Designing a minibinder against a Brix domain-containing protein

The target was a Brix domain-containing protein from Euryarchaeota.

Target sequence: MLITTSRRLSSKTRNLCKELEEVLPLSFYLPRGKKTLRELIDLAYEKGMERICIVETVEREPRRLSFIKVDLDWEWIGYIDVSVSLRGKKIPPVEEDIELCISGNGKYIRDIACFFNAYHGDSYAIIHLENDTINFYRKDINNDLIGPEMKILSLHRYDVNGKKDQNKDIHSKKGYSL

Starting binder sequence: MEEVIKKVVKAMKGSPEIEPEDIIRVTFKLRNLSKATEKKVKIILLRNLRRLFRRLGLSDELYKEVKKAAS

Predicted structure:
Amino acid sequence: MLITTSRRLSSKTRNLCKELEEVLPLSFYLPRGKKTLRELIDLAYEKGMERICIVETVEREPRRLSFIKVDLDWEWIGYIDVSVSLRGKKIPPVEEDIELCISGNGKYIRDIACFFNAYHGDSYAIIHLENDTINFYRKDINNDLIGPEMKILSLHRYDVNGKKDQNKDIHSKKGYSL
Amino acid sequence: MEEVIKKVVKAMKGSPEIEPEDIIRVTFKLRNLSKATEKKVKIILLRNLRRLFRRLGLSDELYKEVKKAAS
């Protein structure tokens, strides 16, 4: 996953991106700078990234993670509104072919799996959803909780009917088959 | 690498259950893998191809040939 921010960010948002880079195998944190959305898509393409995560800041807090799927084409797939707690420990990033898996329970588990491009199962790198709370585990760090804790305040899935340049349209969660 | 790409494309075209869009998708990722120079990027592209091969029912032996050609 390619991880970046909106152009305006706080130190907490930058630290969230760094903690995500540590816990998500083969991810890249790129400072936003003056990069356009098109430049982010091109970089994701060059690096083989199938997801882009953009972290948006509100009142110095990281509040929204927005997700782009990159395949032959690209599209916004949704976002999560979050309350973030950082653990502040630095750990080495995973630069090996380790599967990212998701485990646990909650109504959003399939949506989180889609956003993070995770499989259901067991791995060295695990996203654990307990109700509306996201935590991360790595077996190489003694199965301790690592990286950020993120409480889901809300989640929105976009319809798969096209690209969006700006805002996300609200569609029914039941979706339309296209 | 080009010989392996041709072999994979031939195998996909021989399978009636593989959609033309998936042939384009796999071929595109194989060509990106052929051009990649950064080790981390090669690992990512190989992971993406492994997932696609499993989804499309392509053999593990054919994937291993791709991996060998990319090393």

All structures and binding effects described here were predicted by computation, and none was measured.

The first variant changed the binder's loop glutamate 38 to glutamine and, in helix 3, arginine 51 to threonine. Predicted affinity was far lower than for the starting design, the initial reference. Glu38 had only grazed the target's Phe28 and Lys47, while Arg51 had formed a salt bridge with target Glu99 and rested against Tyr119. Both edits removed a charge, but the variant could not be placed reliably on the target, and their effects could not be separated.

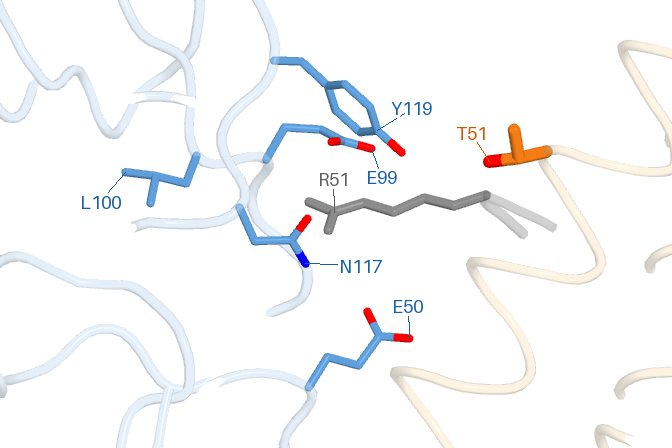
Arginine 51 to threonine, overlaid on the reference pose near target Glu99 and Tyr119, with the old side chain gray, the new one orange and target residues blue. Each close-up shows one of several predicted models, with close polar atoms joined by dashes; the text counts only contacts that most of the models share.

Arginine 25 to isoleucine in helix 2, together with asparagine 48 to serine in helix 3, gave a predicted loss. Ile25 kept the contact with target Leu72 but, being uncharged, gave up the salt bridge to Asp71. Ser48 hydrogen-bonded to target Glu50, whereas Asn48 had bonded to the backbone of target Gly48. Either change may have been costly, and a new salt bridge from binder Arg51 to target Glu50 did not make up the difference.

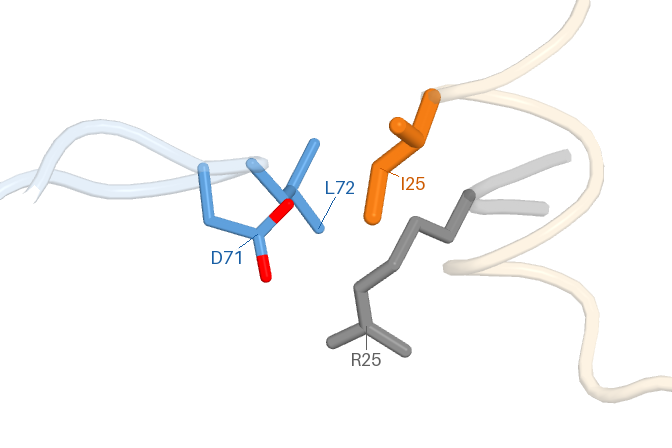
Arginine 25 to isoleucine, beside target Asp71 and Leu72.

Changing arginine 25 to lysine left predicted affinity about the same. Lysine also has a long carbon chain ending in a positive charge, and it preserved both the packing against target Asp71 and Leu72 and the salt bridge to Asp71. The reference kept its arginine.

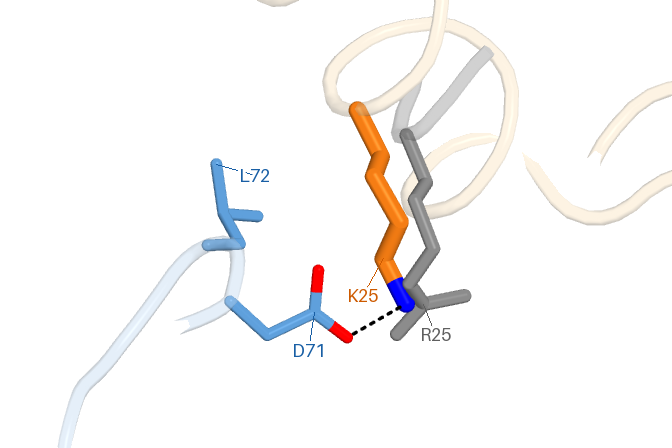
Arginine 25 to lysine, with target Asp71 and Leu72.

With lysine 40 to tyrosine and isoleucine 44 to histidine, both in helix 3, predicted binding was weaker. Lys40 had lain against target Leu26, Phe28 and Glu95 and hydrogen-bonded to the backbone of Ser27. Tyr40 bonded to the target backbone at Leu26 and Ser27 and touched Phe28 and Met49, but lost Glu95. His44 kept the isoleucine's contacts with target Leu26, Gly48 and Met49 and added a bond to the Leu26 backbone. The extra hydrogen bonds may not have repaid the cost of removing a charge near a glutamate or putting a polar ring on a hydrophobic patch.

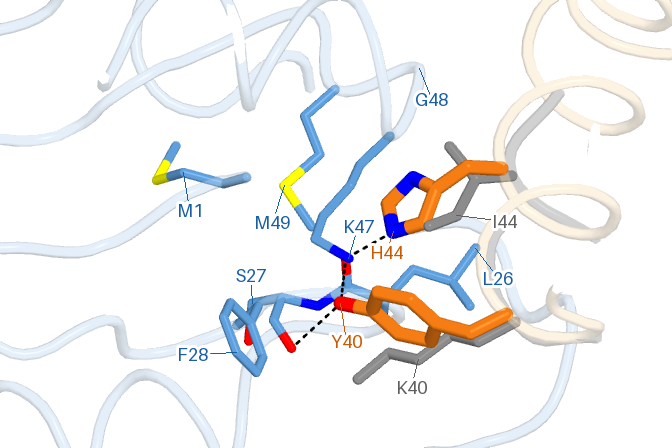
Lysine 40 to tyrosine and isoleucine 44 to histidine, among target Leu26, Ser27, Phe28, Gly48 and Met49.

On its own, lysine 40 to phenylalanine produced a large predicted loss. No dependable bound arrangement emerged. Phenylalanine is rigid and uncharged, and its side chain cannot donate a hydrogen bond to target Ser27. This suggested that the site needed the lysine's polar tip as well as its nonpolar stem.

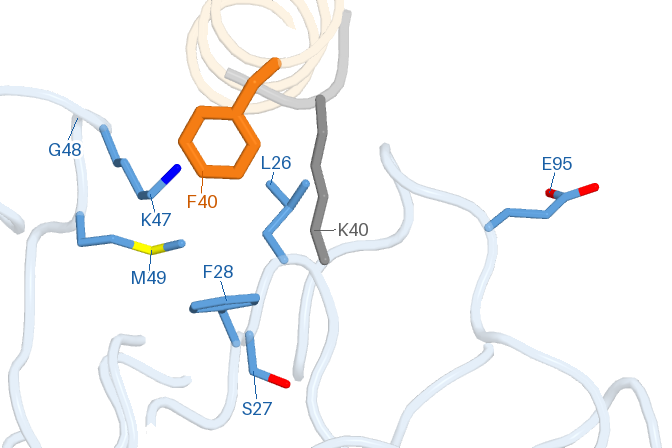
Lysine 40 to phenylalanine, near target Leu26, Ser27, Phe28 and Glu95.

The next variant combined asparagine 48 to glycine with arginine 51 to leucine, and predicted binding was much weaker. Its position on the target was uncertain. Glycine has no side chain to bond with target Gly48 and tends to destabilize helices, while leucine cannot pair with target Glu99. Which edit mattered more was unresolved.

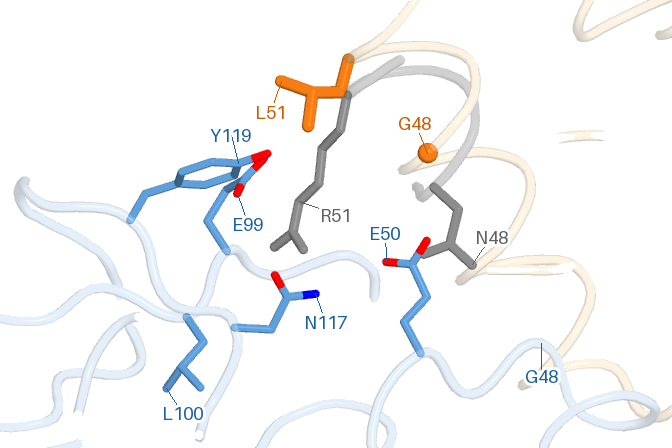
Asparagine 48 to glycine and arginine 51 to leucine, overlaid on the reference pose near target Gly48, Glu50, Glu99 and Tyr119.

A large predicted loss followed from arginine 47 to glutamate and arginine 54 to threonine, both in helix 3. Arg47 had rested against target Asp97, and Arg54 had just brushed Glu99. The pair made the binder more negative opposite an acidic target loop, so repulsion was a plausible cause, though the modelled complex was too uncertain to show it.

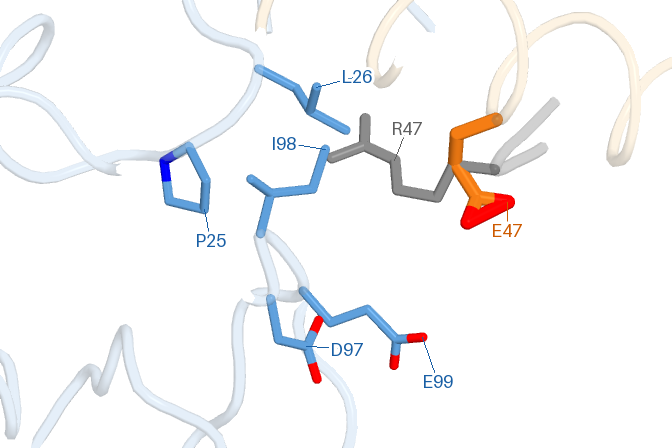
Arginine 47 to glutamate, near target Asp97, Ile98 and Glu99.

Isoleucine 43 to lysine, in helix 3, made predicted affinity far lower. Ile43 had nestled against target Leu26 and Asp97, and the variant yielded no trustworthy complex. A lysine might have seemed suited to the nearby aspartate, but the result suggested that hydrophobic cover for Leu26 mattered more.

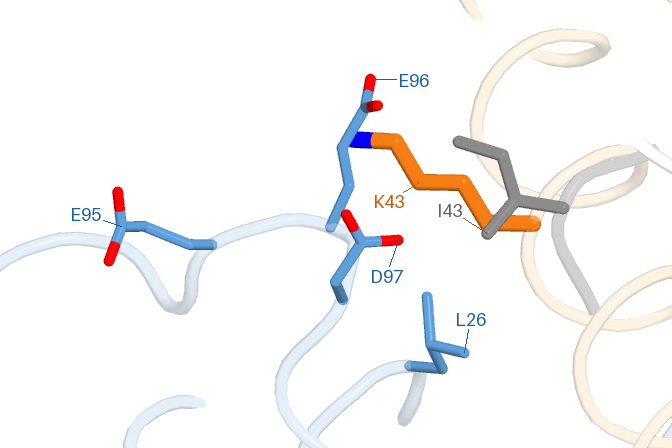
Isoleucine 43 to lysine, beside target Leu26, Glu95, Glu96 and Asp97.

Changing asparagine 48 to glutamine brought a predicted gain, and this variant became the reference. Gln48, longer by one methylene, kept the hydrogen bond to the backbone of target Gly48 and the contact with Glu50. Nearby, binder Arg47 gained a salt bridge to target Asp97 and a hydrogen bond to the Ile98 backbone. The longer amide may have let helix 3 settle more favorably against the acidic loop.

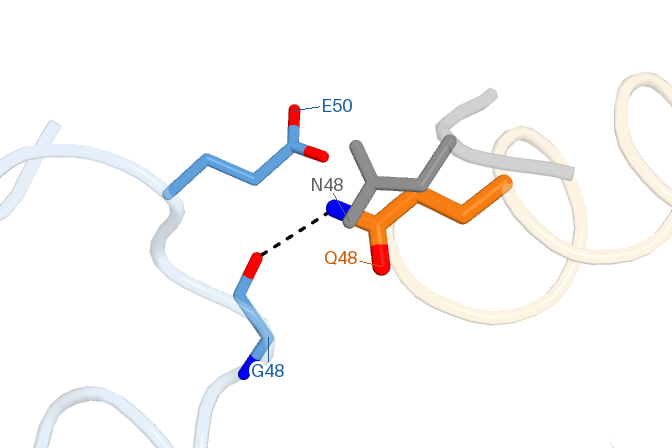
Asparagine 48 to glutamine, with target Gly48 and Glu50.

Predicted binding was far weaker after glutamate 38 to leucine and arginine 47 to isoleucine. In the new reference, Glu38 formed a salt bridge with target Lys47, and binder Arg47 held target Asp97 and Ile98. Hydrocarbon side chains could supply none of these polar interactions, and no credible binding mode was found. The loss could not be assigned to either edit alone.

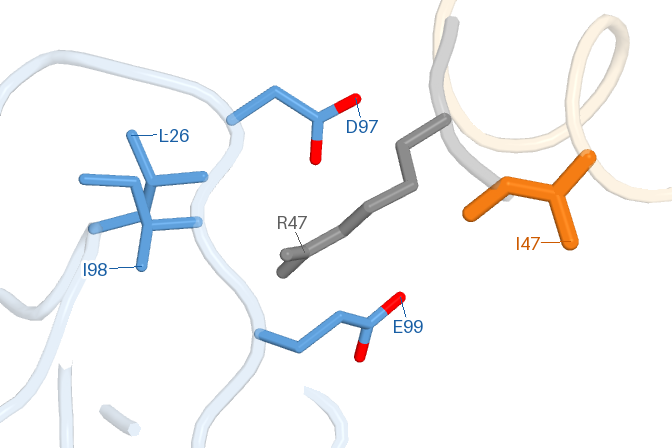
Arginine 47 to isoleucine, overlaid on the reference pose near target Asp97, Ile98 and Glu99.

Phenylalanine 28 to aspartate in helix 2, paired with arginine 51 to lysine, gave a large predicted gain, and both edits entered the reference. The binder's Phe28 had simply leaned on target Tyr45, whereas Asp28 kept that contact and added a hydrogen bond, as a carboxylate readily does with a tyrosine hydroxyl. Lys51 retained the salt bridge to target Glu99. Binder Asn32 also came against target Glu46, and binder Glu38 against target Phe28. The new hydrogen bond was an appealing explanation, but this variant alone could not establish it.

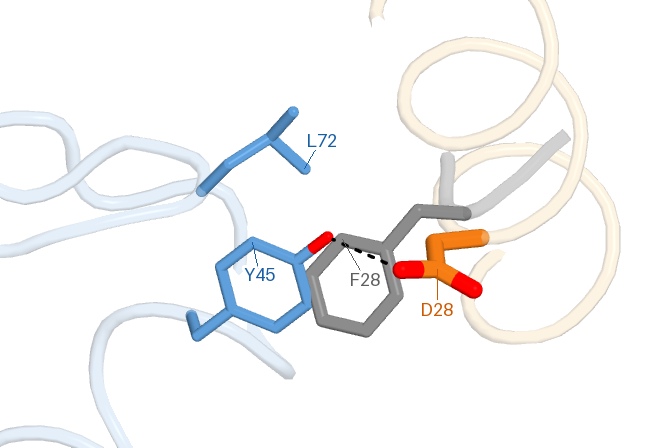
Phenylalanine 28 to aspartate, near target Tyr45 and Leu72.

When asparagine 32 was changed to histidine, in helix 2, predicted affinity was much lower. Asn32 had hydrogen-bonded to the backbone of target Tyr45 and touched Glu46. His32 bonded to the Glu46 backbone instead. Binder Asp28 lost its packing against target Tyr45, and binder Glu38 and Val41 lost theirs against target Phe28. The larger ring probably shifted this part of the interface, and contacts gained along helix 3 did not compensate.

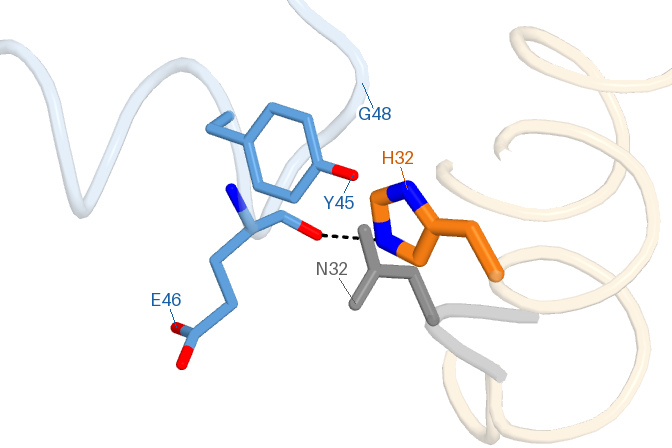
Asparagine 32 to histidine, with target Tyr45, Glu46 and Gly48.

Lysine 51 to histidine made little difference to predicted binding, and the reference stood. The salt bridge to target Glu99 disappeared, and His51 found no lasting partner. That bridge therefore seemed dispensable here, which cautioned against blaming position 51 alone for the earlier losses with threonine and leucine.

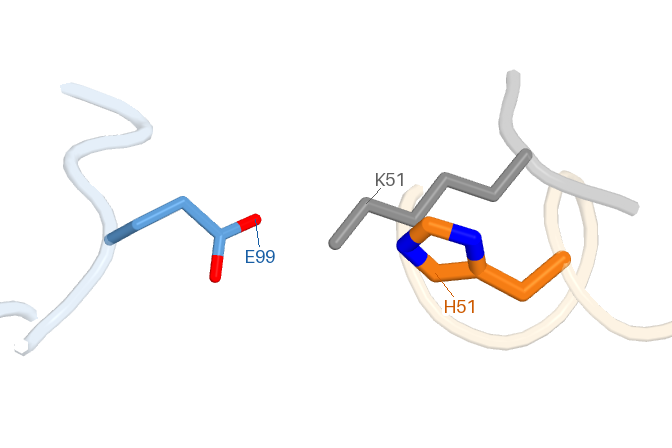
Lysine 51 to histidine, near target Glu99.

Predicted affinity was essentially unchanged by arginine 50 to lysine, in helix 3, and the edit was not kept. Arg50 had formed salt bridges with target Asp97 and Glu99 in the starting design, but by now it only skimmed Asp97. Lys50 made no persistent contact, so the swap preserved the charge and gave up little.

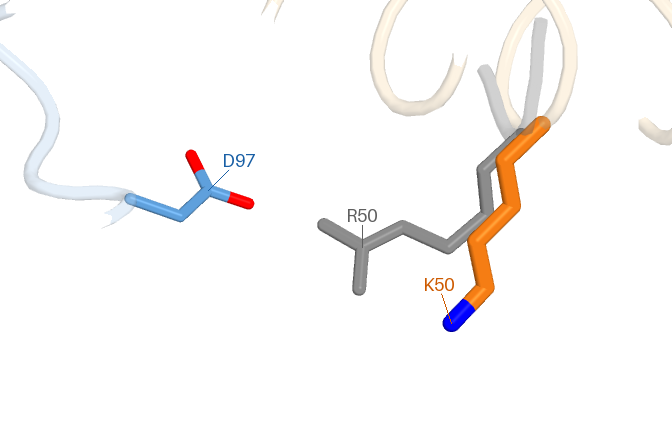
Arginine 50 to lysine, near target Asp97.

Lysine 40 to asparagine with isoleucine 44 to tyrosine resulted in a large predicted loss. The short Asn40 scarcely reached target Leu26 and lost the lysine's contacts with Ser27, Phe28 and Glu95. Tyr44 still met target Leu26, Gly48 and Met49, although binder Glu38 lost touch with target Phe28. The contacts pointed to position 40, consistent with the phenylalanine result, but the bulkier Tyr44 may have contributed.

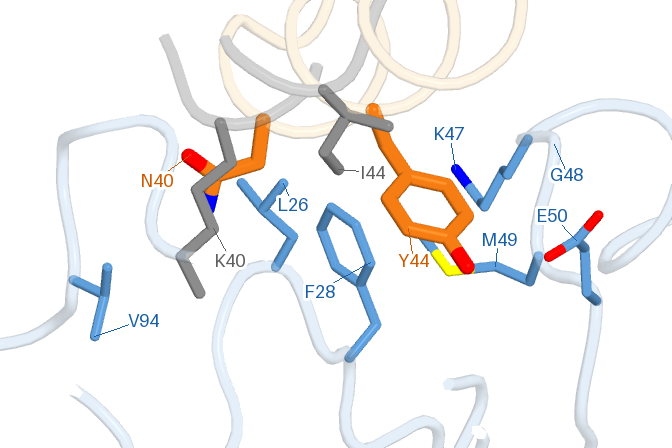
Lysine 40 to asparagine and isoleucine 44 to tyrosine, near target Leu26, Phe28, Gly48 and Met49.

Shortening glutamate 21 to aspartate, in helix 2, left predicted binding about level, so Glu21 stayed. Both side chains lay against target Leu72, a simple contact that apparently tolerated either length.

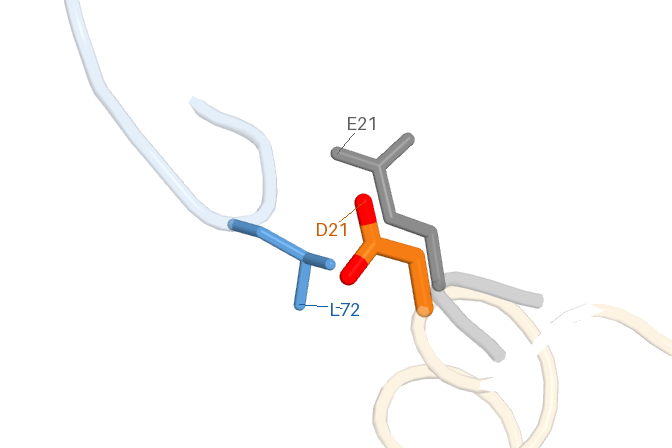
Glutamate 21 to aspartate, beside target Leu72.

Returning lysine 51 to arginine produced no appreciable predicted gain or loss, and Lys51 was retained. Either residue formed the salt bridge with target Glu99. This variant also separated the two edits that had entered the reference together: since undoing the lysine cost essentially nothing, their large predicted gain could be credited mainly to phenylalanine 28 to aspartate.

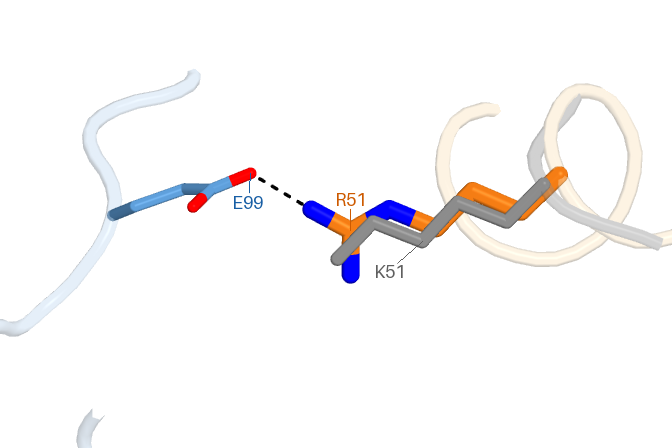
Lysine 51 to arginine, with target Glu99.

The best design overall carried asparagine 48 to glutamine, phenylalanine 28 to aspartate and arginine 51 to lysine. Its predicted affinity was far higher than that of the starting design, and its interface was modelled with confidence.

Final binder sequence: MEEVIKKVVKAMKGSPEIEPEDIIRVTDKLRNLSKATEKKVKIILLRQLRKLFRRLGLSDELYKEVKKAAS

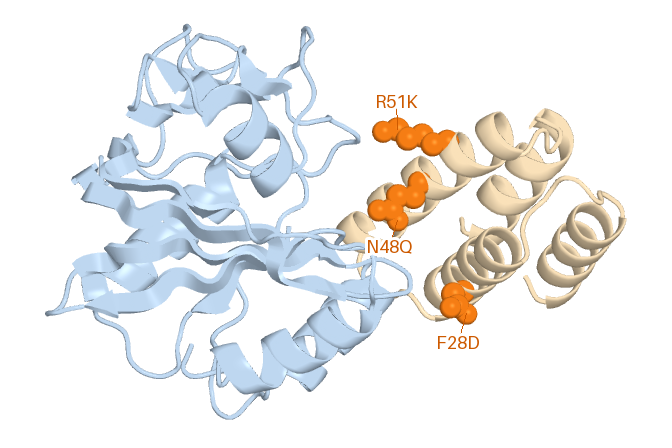
The final complex, with the target pale blue, the binder pale orange and the side chains that differ from the start as orange spheres.

On binder helix 2, the predictions favored small polar side chains facing target Tyr45: aspartate at 28 and asparagine at 32. Arginine or lysine at 25 served equally to pair with target Asp71. On helix 3, they favored the long, charged Lys40 across target Leu26, Ser27, Phe28 and Glu95, hydrophobic Ile43 against target Leu26, and Gln48 bonding to the target's Gly48 backbone.

With less certainty, because these positions were only edited in pairs, the predictions also favored binder Ile44 against target Leu26 and Met49, binder Arg47 at the acidic loop around target Asp97, and binder Glu38 opposite target Lys47. Binder positions 21, 50 and 51 tolerated the single substitutions tried. The predictions argued against phenylalanine or histidine in place of the favored residues at 28 and 32 respectively, a ring or short side chain at 40, a positive charge at 43 and, more tentatively, added negative charge facing the target's acidic loop.